# Mutating an antibody Fv against PBS lyase

The target is a PBS lyase from Methanomicrobiales: MPTKIQRGDEMPKASPEKERIEYLISLLRVSDIDTRWRAARTLAGLGDIALSPLLSRVYDDDDNVRLLSIWALGRMGDLRAADAVSRCRDDDNHFVKMASEGAVSRLSR

The starting Fv, numbered sequentially along each chain, is: VH: EVKLEESGGGLVQPGGSMKLSCVASGFIYVLAEINWVRQSPEKGLEWVAEIFSFGGKSVTYYAESVKGRFTISSDKSKRSVYLQMNNLRAEDTGIYFCSLETFSIQYWGQGTLVTVSS VL: QAVVTQESALTTSPGETVTLTCRSSTGAITKYNYLNWVQEKPDHLFTGLIGGMNFRIPGVPARFSGSLIGDKAALTITGAQTDDEAIYFCALELGITEVFGGGTKLTVL

Structure prediction before any mutation:
């Protein structure tokens, strides 16, 4: 497992994984819609380790980042996201509001 | 209640073309994934294509077996999804279903039969 | 190409508990995978049962549950009924594609 770019055996996975998550988050705002959608799907599949990063993006300036972050949280199904997603029902963007209502319904079960 | 109804299937010769329609009625959530899935005795259920829309734009994806020959599209004002199938082959024979998924809830149509035969 | 494998047929009796499984050729199915269960009844009537591994779709009887058992996804019917005689498919999401299992024919005698 250890490599020269990977210092220490038990800790390098957390650092590369954090970098991977931050990279995927950065893809949520790029111009290419396919890239944004694939990034959101990947983040939803990462589970626990993507929870806090995604939660921090439901307040992003970019409507589509908020929209895709809410989608990913709802698909992930982690009940810890319920409060934050519920607050997005007050969003100015019509699609974000609709997505938040759907995700809240999914997360309240 | 979301309901899906496919239409447009029938008999077509190899090399021919056909357009399938799927009409959705009832409430549809934003960020719905809409798919075409086909069923045949030889291959069972096989995913064919997906369309997903947000922010006024759409992305589409295709199974390798149909890429370049099939085109999925939508008309939101008609609550419809289409599958344009060109250069049809015998192995495209099957019952074609549209399915819709939103936040882990799935809806399926009743299917439309496509037969590609000489 | 990925292959998703299910038991071809299982037989049970009313009141018994039966478990159907779903395995992927690409490796273990984990909690990070997205997998659905669908029921097919005569005349090609498909009904969604379970979304995202364990989310029982509203309106689906409580005797149906989805879970992970070892490296396989599982659909468990607790207290099978004669009306549960059907073909059951799992569908595994792999990247942007979806792969269906071959289906399990459940007979309830």

All structures and outcomes here are computed predictions, and none has been checked by experiment.

## Asparagine in place of heavy Val59, tryptophan in place of heavy Phe103, arginine in place of light Tyr32

In the starting design, our first template, heavy Val59 touches target Ile33, Asp34 and Trp37. Heavy Phe103 meets target Gly102 and Ala103, and light Tyr32 covers target Gly45 through Gly47. Do these mutations improve affinity?

No, predicted affinity drops sharply. The variant cannot be placed reliably on the target, so no contacts reveal which mutation is responsible.

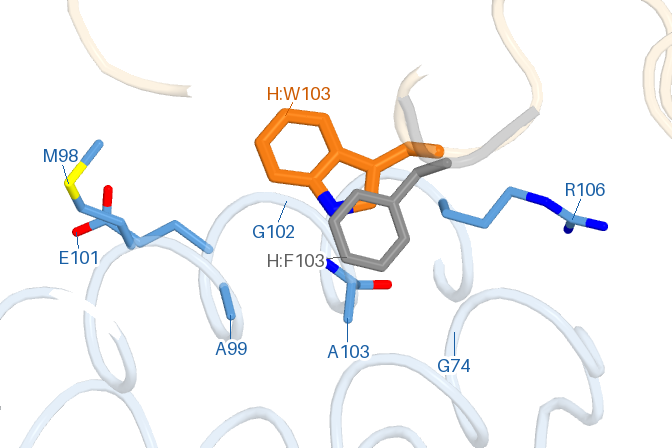
Tryptophan (orange) in place of heavy Phe103 (gray), overlaid on the template's pose, near target Gly102 and Ala103 (blue). Each close-up shows one of several predicted models, with close polar atoms joined by dashes; the text follows the consensus of the predictions, so the two can differ.

## Isoleucine in place of heavy Phe52

Heavy Phe52 rests against target Trp37. Would the isoleucine variant outcompete the template?

No, it is predicted to lose badly. Isoleucine still reaches target Trp37, which suggests that a branched aliphatic group is a poor substitute for a flat ring against this indole.

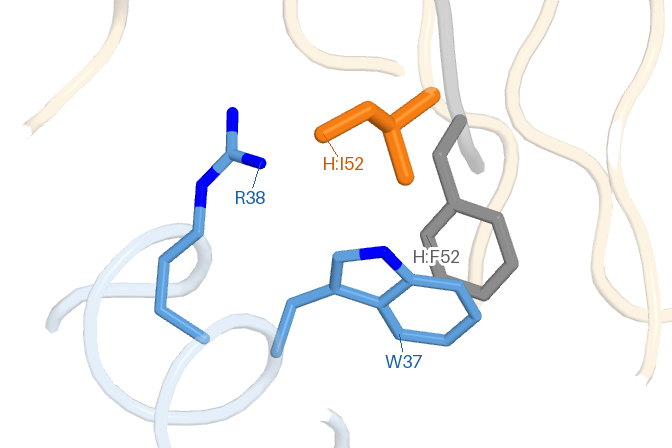
Isoleucine in place of heavy Phe52, beside target Trp37 and Arg38.

## Asparagine in place of light Tyr32

Light Tyr32 lies over target Gly45, Leu46 and Gly47. Is the asparagine variant worth synthesizing for tighter binding?

Yes, likely so: predicted binding improves, and this becomes the template. Asparagine only grazes that stretch, while heavy Phe27 gains contact with target Met98 and heavy Tyr29 with target Glu101. Removing the bulky ring may let the heavy chain settle closer.

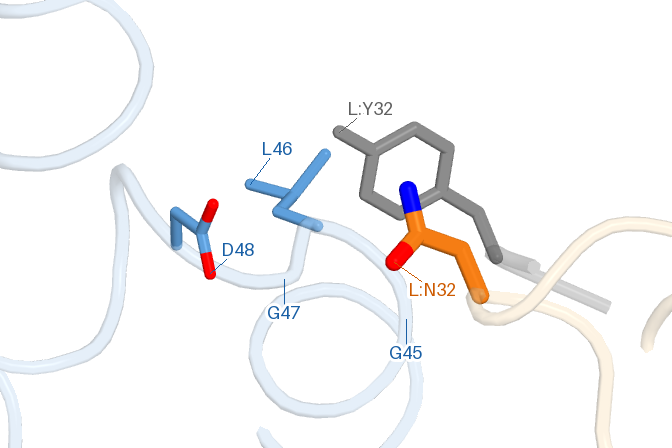
Asparagine in place of light Tyr32, near target Gly45, Leu46 and Gly47.

## Phenylalanine in place of heavy Ile28, glutamate in place of heavy Lys57

Heavy Ile28 brushes target Met98, and heavy Lys57 leans on target Ile33. Does this pair of mutations weaken the interaction?

No, the modelled interaction tightens, and both are carried forward. Heavy Phe28 remains marginal, while heavy Glu57 keeps its contact with target Ile33 and adds a salt bridge to target Arg36. Reversing a positive charge near arginine plausibly helps, though neither mutation is tested alone.

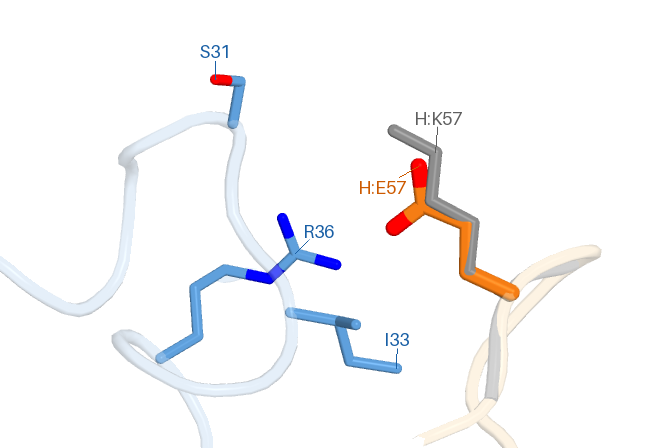
Glutamate in place of heavy Lys57, with target Ile33 and Arg36.

## Leucine in place of heavy Phe103, glycine in place of light Phe55, glutamine in place of light Ile96

Heavy Phe103 now nestles among target Trp71, Ala99, Gly102 and Ala103. Light Phe55 touches target Arg106, and light Ile96 target Arg38. What happens to binding with these replacements?

Predicted binding gets much weaker, so the template stays. Of those four neighbors, heavy Leu103 keeps only target Gly102, and light Gly55 loses target Arg106. Hydrogen bonds form from light Gln96 to target Arg38 and from the leucine's backbone to target Arg109, but apparently cannot make up for two lost rings.

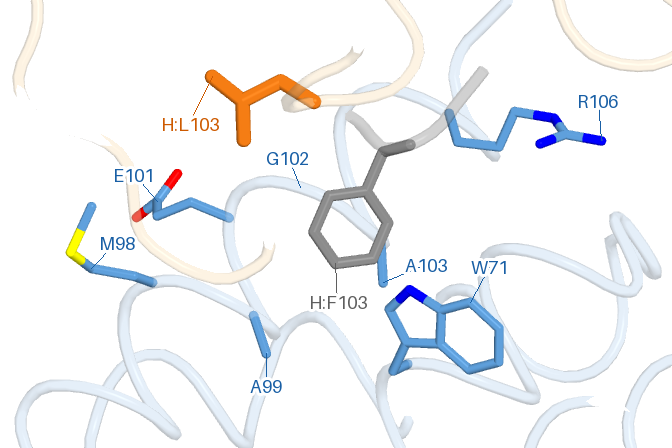
Leucine in place of heavy Phe103, near target Trp71, Ala99 and Gly102.

## Lysine in place of heavy Ser104, isoleucine in place of light Gly95, leucine in place of light Ile96

Heavy Ser104 hydrogen-bonds to target Arg106, light Gly95 skims target Arg41, and light Ile96 meets target Arg38. Can you tell whether these mutations improve affinity?

They do not: computed affinity falls steeply. Heavy Lys104 bonds to the backbone of target Arg75 and Met76 but brings positive charge close to target Arg106. Both new light residues touch target Arg38. Repulsion is a reasonable suspect, although the lysine's effect is not isolated.

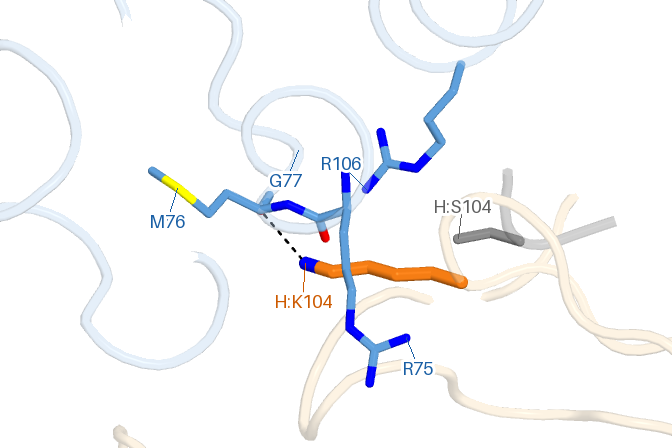
Lysine in place of heavy Ser104, among target Arg75, Met76 and Arg106.

## Glutamine in place of heavy Glu33, tyrosine in place of heavy Phe54, glutamate in place of light Ile96

Heavy Glu33 touches target Trp37 and pairs with target Arg75. Heavy Phe54 contacts target Ile33, Arg36 and Leu67, while light Ile96 lies along target Arg38. Would this variant outcompete the template?

Yes, the prediction is that it would, and all three mutations join the template. Heavy Gln33 trades the salt bridge for a hydrogen bond to target Arg75. Heavy Tyr54 hydrogen-bonds to target Arg36 and adds target Leu68, and light Glu96 forms a salt bridge with target Arg38. Polar partners probably suit these arginines, but the credit belongs to the set.

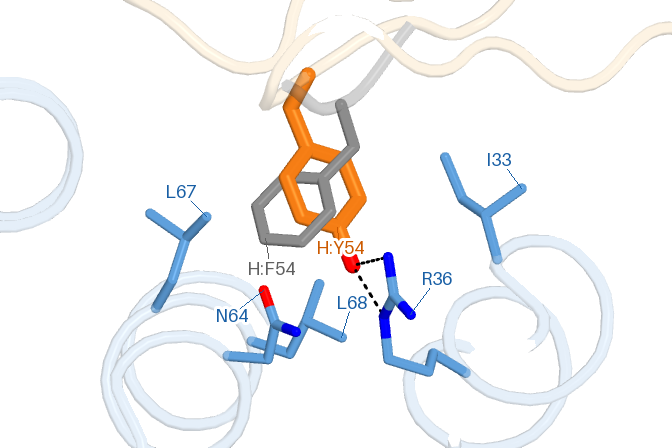
Tyrosine in place of heavy Phe54, with target Ile33, Arg36, Leu67 and Leu68.

## Proline in place of heavy Val30, lysine in place of heavy Leu31, methionine in place of heavy Phe52

Heavy Val30 sits against target Phe95, Met98 and Ala99, heavy Leu31 against target Leu67 and Trp71, and heavy Phe52 against target Trp37. Is this variant worth making for tighter binding?

No, it is expected to bind far worse, and no dependable bound structure emerges. Proline could distort the loop, lysine puts charge on a greasy patch, and methionine removes a ring, but these explanations are conjecture.

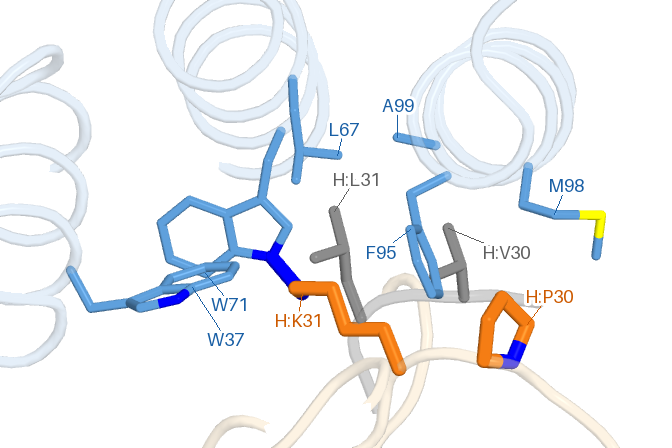
Proline and lysine in place of heavy Val30 and Leu31, near target Leu67, Trp71 and Phe95.

## Threonine in place of heavy Tyr29, tyrosine in place of heavy Phe103, glycine in place of heavy Ser104

Heavy Tyr29 spans target Glu101, Gly102 and Ser105. Heavy Phe103 adjoins target Trp71 and its small neighbors, and heavy Ser104 bonds to target Arg106. Do these mutations weaken the interaction?

Yes, the predicted interaction weakens. Heavy Tyr103 gains contacts, including a hydrogen bond to the backbone of target Ala99. However, heavy Thr29 only brushes target Met98 and heavy Gly104 has no lasting partner, losses that may outweigh the gain.

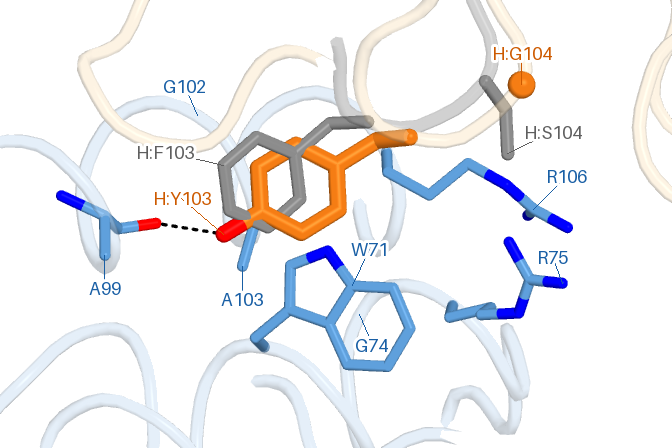
Tyrosine and glycine in place of heavy Phe103 and Ser104, with target Trp71, Ala99 and Arg106.

## Proline in place of heavy Tyr29, aspartate in place of light Gly52

Heavy Tyr29 lies along the target helix around Gly102, while light Gly52 hardly reaches target Arg106. What happens to binding if we make both mutations?

Modelled binding gets weaker. Light Asp52 forms a salt bridge with target Arg106, but heavy Pro29 makes no stable contact, and heavy Val30 and Phe103 lose target Ala99. Two setbacks now involve removing heavy Tyr29, suggesting that its ring matters, though neither isolates it.

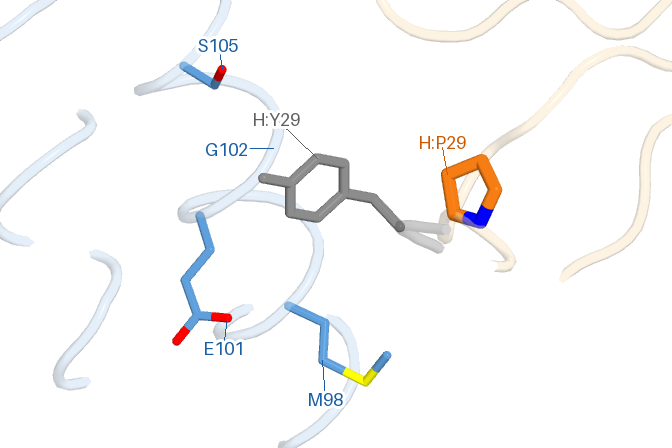
Proline in place of heavy Tyr29, near target Glu101, Gly102 and Ser105.

## Phenylalanine in place of heavy Tyr54, leucine in place of light Asn54

Heavy Tyr54 touches target Ile33, Leu67 and Leu68 and bonds to target Arg36. Light Asn54 grazes target Arg106. Does this pair improve affinity?

No, predicted affinity drops. Lacking the hydroxyl, heavy Phe54 loses the hydrogen bond, and it exchanges target Leu68 for Trp37. Light Leu54 finds no consistent partner, and several other contacts shift, so either mutation could be responsible.

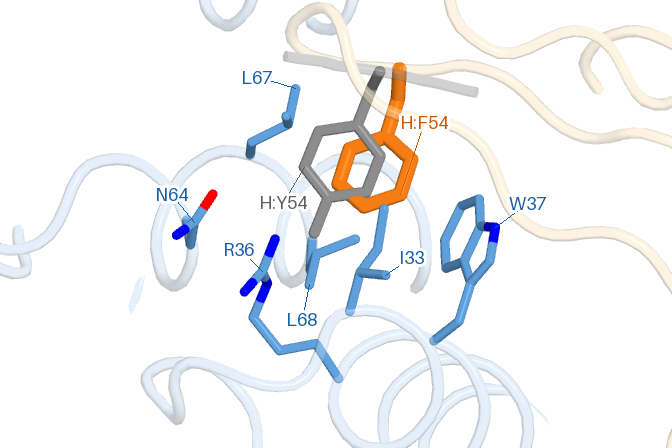
Phenylalanine in place of heavy Tyr54, with target Ile33, Arg36, Trp37 and Leu67.

## Phenylalanine in place of heavy Tyr54, glutamine in place of light Gly52

The template's heavy Tyr54 links target Arg36 with the nearby hydrophobic patch, and light Gly52 sits at the fringe of target Arg106. Would this variant outcompete the template?

No, it is expected to lose. Light Gln52 gains a hydrogen bond to target Arg106, while heavy Phe54 again gives up target Arg36 and meets Trp37. The repeated result suggests a preference for tyrosine here, without establishing why.

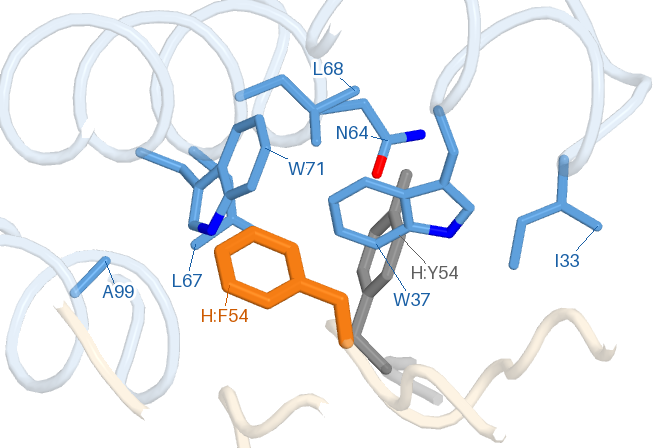
Phenylalanine in place of heavy Tyr54, beside target Trp37, Leu67 and Leu68.

## Tyrosines in place of heavy Phe103 and Ser104, aspartate in place of light Phe55

Heavy Phe103 fits against target Trp71, Ala99, Gly102 and Ala103, while heavy Ser104 and light Phe55 both touch target Arg106. Is this variant worth synthesizing for a tighter grip?

No, it is predicted to bind worse. Heavy Tyr103 again bonds to the backbone of target Ala99, and light Asp55 forms salt bridges with target Arg106 and Arg109, but heavy Tyr104 lacks serine's hydrogen bond. Perhaps the new polar contacts fail to repay the cost of shedding water.

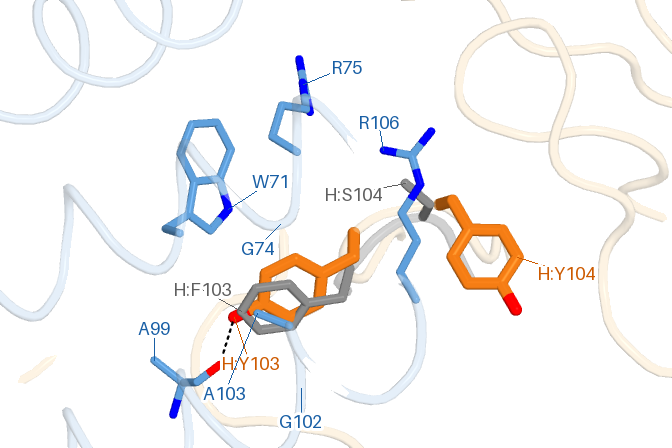
Tyrosines in place of heavy Phe103 and Ser104, near target Trp71, Ala99 and Arg106.

## Tyrosine in place of heavy Phe52, aspartate in place of heavy Glu57

Heavy Phe52 contacts target Trp37, and heavy Glu57 touches target Ile33 while pairing with target Arg36. Do these mutations weaken the interaction?

No, the computed interaction is essentially unaffected, and the template is kept. Heavy Tyr52 retains target Trp37 and adds Ile33. The shorter heavy Asp57 loses the salt bridge, and heavy Gln33 and Tyr54 lose their hydrogen bonds to the target. Added packing may compensate, or those polar links may contribute only modestly.

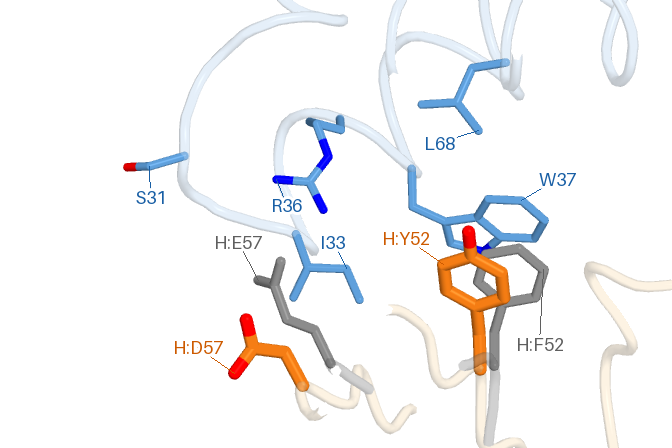
Tyrosine and aspartate in place of heavy Phe52 and Glu57, with target Ile33, Arg36 and Trp37.

## Leucine in place of light Tyr34

Light Tyr34 lies against target Arg75. What happens to binding if we go with leucine?

Predicted binding gets far weaker. Leucine still touches target Arg75, and heavy Glu101 even gains a salt bridge to it, so the contacts alone do not explain the drop. One possibility is a lost cation–π interaction, which requires an aromatic ring.

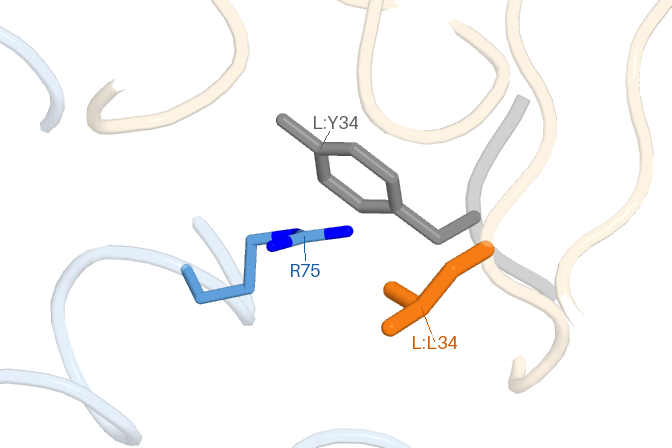
Leucine in place of light Tyr34, beside target Arg75.

## The final design and what the target wants

The best design comes from the seventh variant and is predicted to bind far better than the start. Its heavy chain carries phenylalanine in place of Ile28, glutamine in place of Glu33, tyrosine in place of Phe54 and glutamate in place of Lys57. Its light chain has asparagine in place of Tyr32 and glutamate in place of Ile96.

Its sequence is: VH: EVKLEESGGGLVQPGGSMKLSCVASGFFYVLAQINWVRQSPEKGLEWVAEIFSYGGESVTYYAESVKGRFTISSDKSKRSVYLQMNNLRAEDTGIYFCSLETFSIQYWGQGTLVTVSS VL: QAVVTQESALTTSPGETVTLTCRSSTGAITKNNYLNWVQEKPDHLFTGLIGGMNFRIPGVPARFSGSLIGDKAALTITGAQTDDEAIYFCALELGETEVFGGGTKLTVL

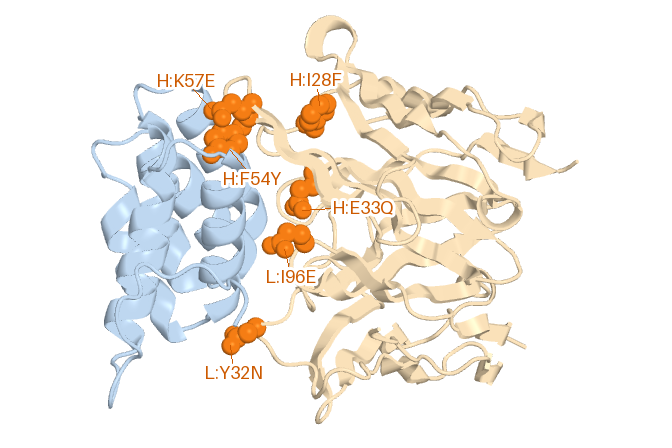
The final complex, with the target pale blue, the binder pale orange and side chains that differ from the start as orange spheres.

The predictions favor aromatic rings at heavy 52, against target Trp37, and light 34, against target Arg75, along with asparagine over the bulkier tyrosine at light 32. Single mutations support all three. Less directly, combined mutations favor keeping heavy Tyr29, Tyr54 and Phe103, nonpolar heavy Val30 and Leu31 on the patch around target Trp71 and Phe95, and small polar heavy Ser104 with aromatic light Phe55 beside target Arg106.

The favored design also supplies acidic partners for the target's arginines: heavy Glu57 for target Arg36, light Glu96 for target Arg38, heavy Glu50 for target Arg41, and light Glu93 for target Arg41 and Arg75. Yet no variant that adds a salt bridge to target Arg106 comes out ahead. The predictions discourage replacing the key rings with aliphatic groups, putting lysine near target Arg106 or on the hydrophobic patch, and giving up established packing for extra polar contacts.